The target is a cupin type-2 domain-containing protein.

Target sequence: MKKLIAAASLVILSTAIARAQTIEITPNASAPSALGDAKLFSGHVVVASLFPANEFTHGTGGHVTFAPGARTAWHTHPAGQMLIVTSGKGWVQQEGGEKREINSGDVVWIPVGVNHWHGATNKTGMGHIAISYMKEGKNVEWGKLVTDEEFVGQVPPRD

Starting minibinder sequence: LLEGYSKEIFQQPNFAHVALMVAYGEGVKYDPKTKIFKFKDENGKEVELPFSEVYDYLEEREKR

Every structure and outcome here is a computed prediction, and nothing has been measured.

Q: Binder Asn14, in helix 2, rests against target Val46. What does Asn14→Leu do?

A: It causes a large predicted loss against the starting design, which remains the reference. No reliable binding pose emerges. Leucine is similar in size but lacks the amide, so polarity may matter here.

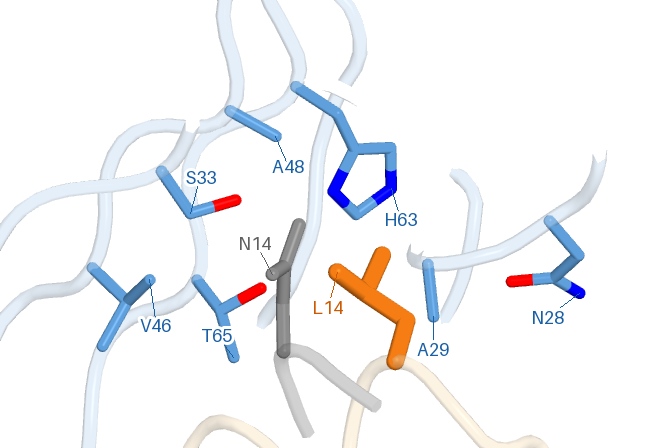
Asn14→Leu near target Val46, His63 and Thr65, with the old side chain gray, the new one orange and target residues blue. Throughout, dashed lines are the polar contacts of just the one model drawn; only those that persist from model to model count as bonds in the text.

Q: Binder Pro13 (helix 2) and Lys35 (strand 2) touch target Ala29, and binder Tyr30 (strand 1) hydrogen-bonds to its backbone. How do Pro13→Ser, Tyr30→Phe and Lys35→Arg fare together?

A: The trial is a predicted loss, with the binder's placement uncertain. Removing the tyrosine hydroxyl or the rigid proline could contribute, but their effects cannot be separated.

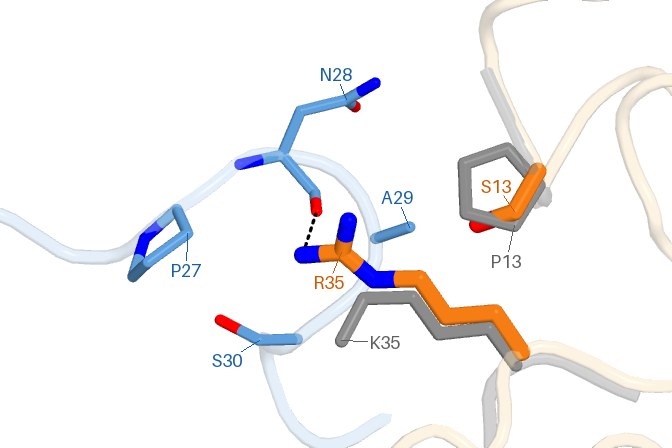
Lys35→Arg and Pro13→Ser beside target Asn28, Ala29 and Ser30.

Q: In binder helix 2, Asn14 meets target Val46, while Met21 meets target Leu35 and His44. What follows from Asn14→Asp with Met21→Leu?

A: A predicted loss follows. Without a dependable pose, there is no telling whether the added charge or the branched side chain is responsible.

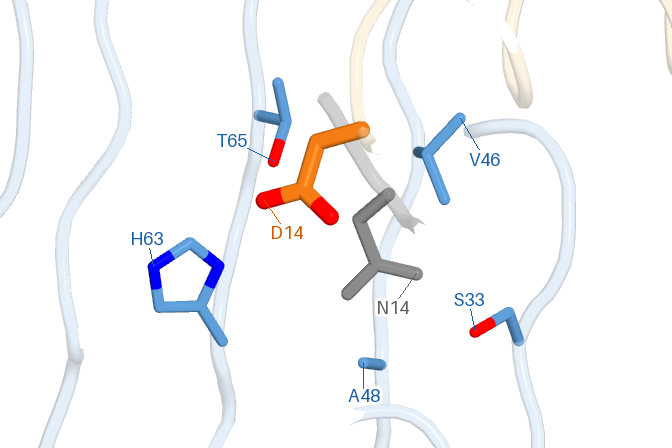
Asn14→Asp near target Val46, His63 and Thr65.

Q: Glu26, in a binder loop, lies against target His44 and hydrogen-bonds to it. What happens with Glu26→Leu?

A: The mutation brings a predicted loss and leaves the pose unresolved. Leucine's side chain cannot form that hydrogen bond, which may matter in this design.

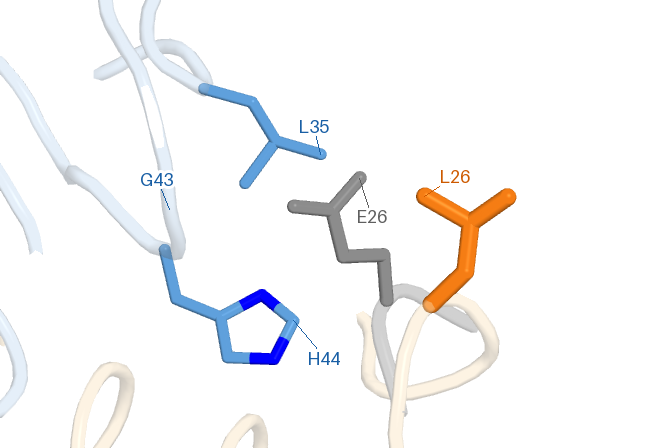
Glu26→Leu, overlaid on the reference pose, beside target Leu35, Gly43 and His44.

Q: What if the same partner of target His44 becomes aromatic, through Glu26→Trp?

A: This is also a predicted loss, with no trustworthy pose. Both replacements remove a carboxylate, suggesting that hydrophobic bulk is a poor substitute for a polar group in this loop.

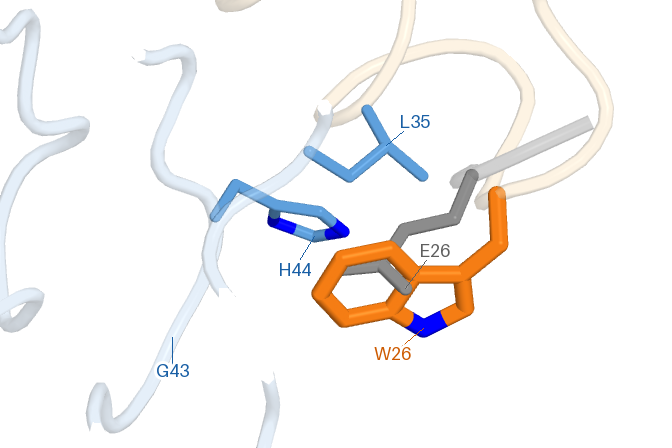
Glu26→Trp beside target Leu35, Gly43 and His44.

Q: Binder Ile9, in helix 1, touches target Ser87, while binder Asn14 touches target Val46 and Met21 touches target Leu35 and His44. What comes of Ile9→Met, Asn14→Asp and Met21→Val?

A: They give a predicted gain, and this design becomes the reference. Asp14 hydrogen-bonds to target His63 and contacts Thr65, Val21 keeps target His44, and Met9 only grazes target Gly88, Thr124 and Gly125.

Elsewhere, binder Gly4 forms a backbone hydrogen bond with target Gly125, while binder Tyr5 leaves that residue for target Pro68. Binder Gln12 gains a hydrogen bond to target Asn28, and binder Glu26 loses its bond to target His44. A carboxylate plausibly suits target His63, but Asp14 also appears in an earlier predicted loss, so the combination seems to matter.

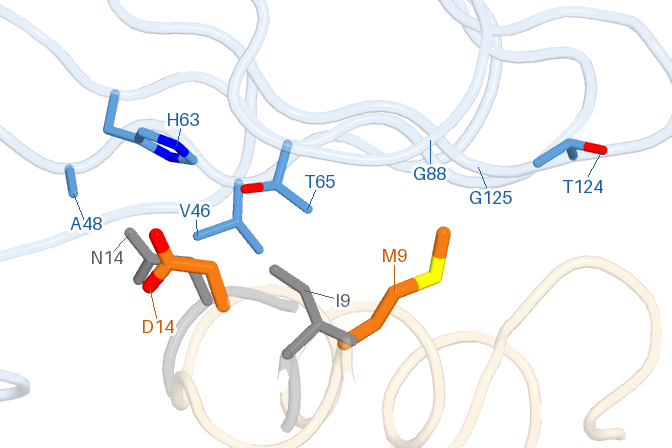
Asn14→Asp and Ile9→Met with target His63, Thr65, Gly88 and Gly125.

Q: Binder Phe15, in helix 2, lies across target Thr65, Gly125, Met126 and Gly127. What is the effect of Phe15→Gln?

A: The result is a predicted loss. Gln15 merely brushes target Thr65 and Ser87, and binder Gly4 loses its backbone bond. A flat ring probably covers this glycine-rich surface better than a flexible amide.

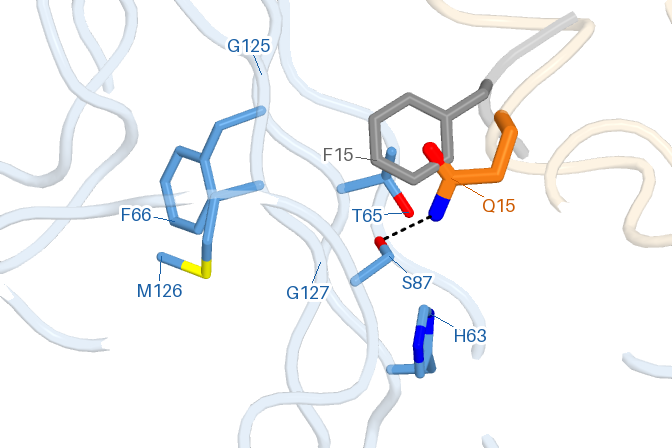
Phe15→Gln among target Thr65, Ser87, Gly125 and Met126.

Q: Binder loop residue Glu3 skims target Pro68, and binder Asp14 engages target His63 and Thr65. How do Glu3→Tyr and Asp14→Thr compare with the reference?

A: They produce a predicted loss. Tyr3 stays peripheral, while Thr14 contacts target Val46 and hydrogen-bonds to His63 and Thr65. Binder Tyr5 gains a bond to the backbone of target Phe66, but binder Phe15 slips off target Gly125. The extra bonds may not compensate for that shift or the missing negative charges.

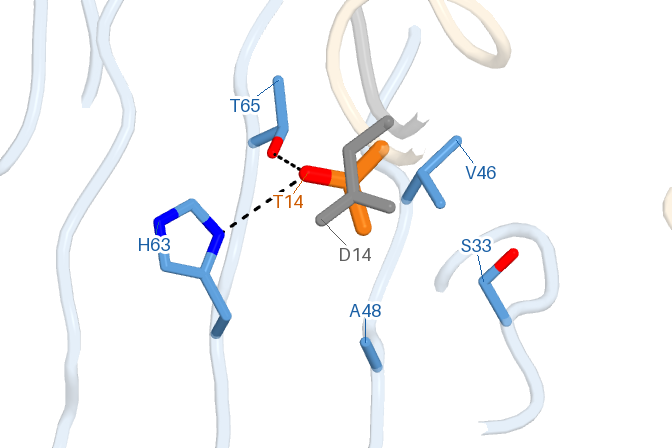
Asp14→Thr near target Val46, His63 and Thr65.

Q: Binder Asp14 bonds to target His63, while binder Lys35 and Phe51 (helix 3) touch target Ala29. What about Asp14→Glu, Lys35→Met and Phe51→Leu?

A: Together they amount to a predicted loss. Glu14 touches target Val46 and Thr65 without the His63 bond, and neither Met35 nor Leu51 holds a lasting contact. Binder Gln12 and Tyr30 also lose hydrogen bonds. Glutamate may be too long, though loosening around target Ala29 could equally be responsible.

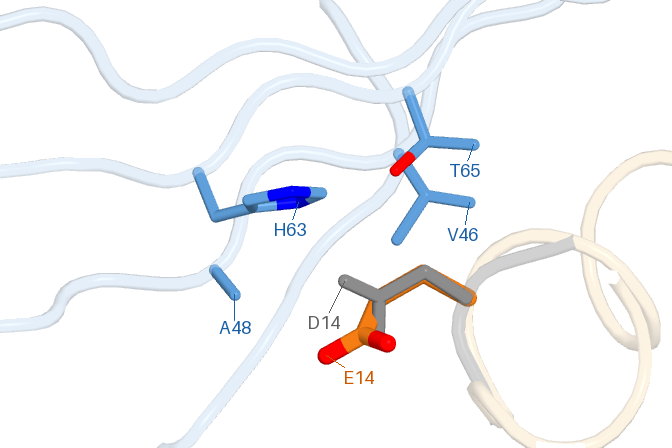
Asp14→Glu near target Val46, His63 and Thr65.

Q: Binder Val18, in helix 2, sits on target Val45, Val46, Thr65 and Ala67. What if Val18→Leu joins Glu3→Lys, beside target Pro68, and Asp14→Thr, beside target His63 and Thr65?

A: The trial ends in a predicted loss. Leu18 additionally reaches target His44 and Phe66, but binder Val21 loses target His44 and binder Phe15 loses target Gly125. Thr14 bonds through its backbone to target Thr65 and has no His63 bond, while Lys3 hardly engages. The larger leucine may displace its neighbours, although its effect is not isolated.

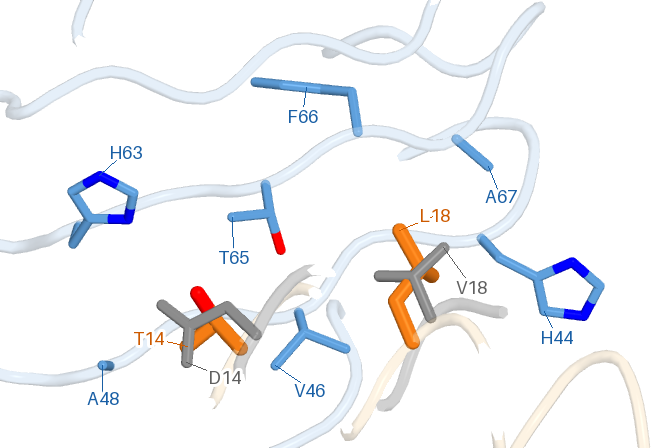
Val18→Leu and Asp14→Thr with target His44, Val46, His63 and Thr65.

Q: Binder His17, in helix 2, leans on target Leu35 and Val46, and binder Lys35 on target Ala29. What do His17→Val and Lys35→Ile bring?

A: They bring a large predicted loss, and the binder cannot be placed with confidence. Valine is shorter and less suited to helices, which might weaken helix 2's fit, but the strand mutation may share the blame.

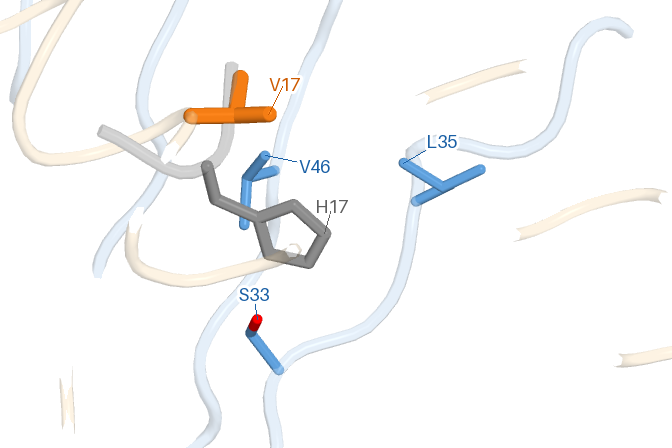
His17→Val beside target Ser33, Leu35 and Val46.

Q: Binder Val22, also in helix 2, contacts target His44. How does Val22→Gln turn out?

A: A predicted gain makes it the reference. Gln22 still contacts target His44, while binder Phe15 adds target Ser87 and binder Val21 adds target Leu35. Glutamine favors helices more than valine does and may help this one settle against the target.

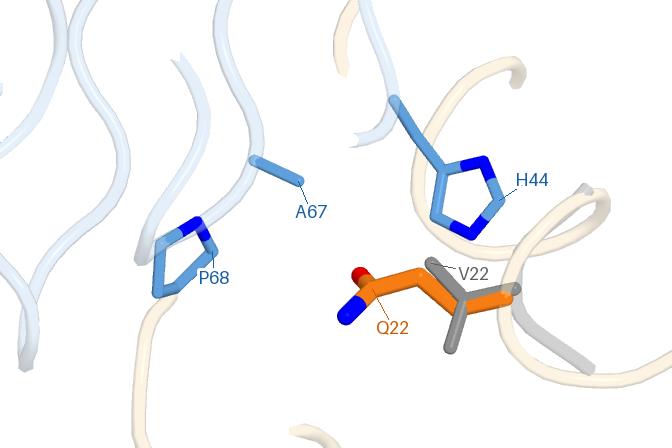
Val22→Gln near target His44, Ala67 and Pro68.

Q: Binder Val21 now touches target Leu35 and His44, and binder loop residue Pro32 touches target Ser30. Where do Val21→Leu and Pro32→Leu lead?

A: They lead to a predicted gain, and both carry forward. Leu21 keeps the same partners, while Leu32 lightly skirts target Ala29 through Pro32. Binder His17 and Glu26 lose target Leu35, and binder Tyr30 loses its bond to target Ala29. Leu21 may fill its space better in this setting, but the contacts do not explain the gain.

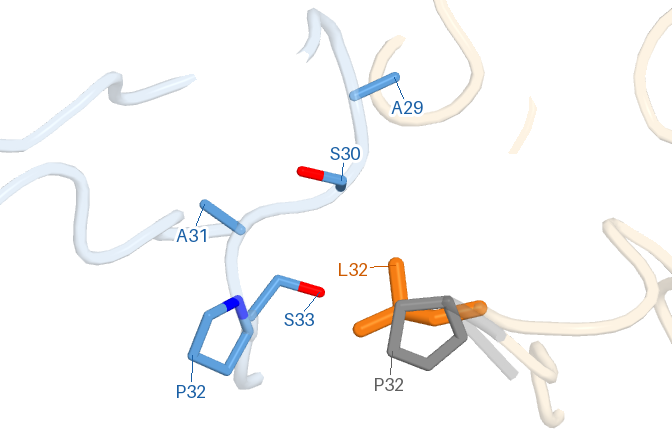
Binder Pro32→Leu beside target Ala29, Ser30, Ala31 and Pro32.

Q: Binder Phe15 covers target Thr65, Ser87 and Gly125 through Gly127. What does adding a hydroxyl with Phe15→Tyr do?

A: It yields a predicted loss. Tyr15 hydrogen-bonds to target Ser87 and the backbone of Met126 and Gly127, but no longer lies against Gly127. Burying the hydroxyl may cost more than those bonds return, consistent with polar glutamine also faring poorly here.

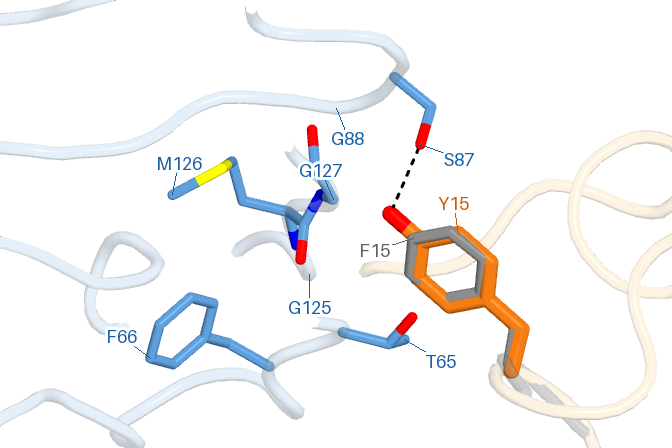
Phe15→Tyr among target Thr65, Ser87, Met126 and Gly127.

Q: Binder loop residue Tyr5 rests on target Pro68, while binder Phe10, in helix 1, has no consistent target contact. How do Tyr5→Phe and Phe10→Leu fare?

A: The pair is a predicted gain and enters the reference. Phe5 contacts target Ala67 as well as Pro68, and Leu10 stays off the interface. Binder Gln12 loses its bond to target Asn28, and binder Gln22 leaves target His44 and Ala67. A plain ring probably suits this nonpolar patch, though Leu10 could act through the binder's fold.

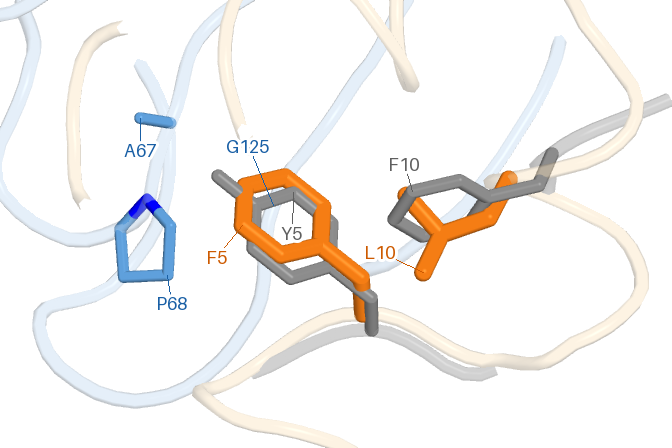
Tyr5→Phe and Phe10→Leu with target Ala67, Pro68 and Gly125.

Q: Binder Phe5 spans target Ala67 and Pro68, and binder Glu26 now has no regular target partner. What results from Phe5→Ile with Glu26→Phe?

A: A large predicted loss results. Ile5 retains only target Pro68, and Phe26 meets target His44. Losing the ring at position 5 may hurt, and hydrophobic replacement of Glu26 again accompanies a loss, but neither effect is isolated.

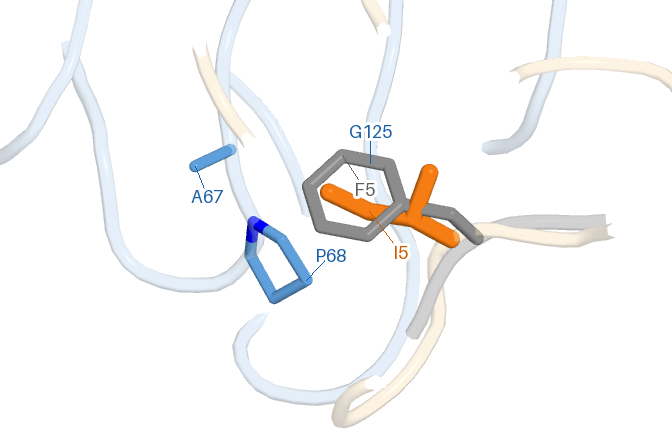
Phe5→Ile near target Ala67, Pro68 and Gly125.

The best design carries Tyr5→Phe, Ile9→Met, Phe10→Leu, Asn14→Asp, Met21→Leu (by way of valine), Val22→Gln and Pro32→Leu. It shows a large predicted gain over the start, with a confidently modelled interface.

Final sequence: LLEGFSKEMLQQPDFAHVALLQAYGEGVKYDLKTKIFKFKDENGKEVELPFSEVYDYLEEREKR

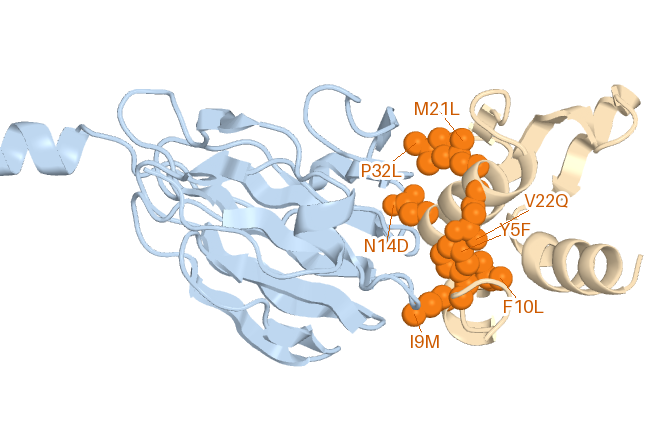
The final complex, with the target pale blue, the binder pale orange and side chains that differ from the start as orange spheres.

The predictions favor an interface carried by binder helix 2. It places Phe15 over target Thr65, Ser87 and Gly125 through Gly127, and compact Val18 among target His44, Val45, Val46, Thr65 and Ala67. Short, acidic Asp14 sits by target Val46 and Thr65, with Pro13 on target Ala29, His17 on target Val46 and aliphatic Leu21 on target His44. Glutamine is favored over valine at binder position 22.

In the binder's loops, Leu1 touches target Thr124, aromatic Phe5 covers target Ala67 and Pro68, Gly4 pairs backbones with target Gly125, and polar Gln12 hydrogen-bonds to target Ser87. The predictions disfavor leucine at binder position 14, polar groups at 15 and hydrophobic residues at 26. Less certainly, since they come with other mutations, they also disfavor isoleucine at 5, threonine or glutamate at 14, valine at 17 and leucine at 18.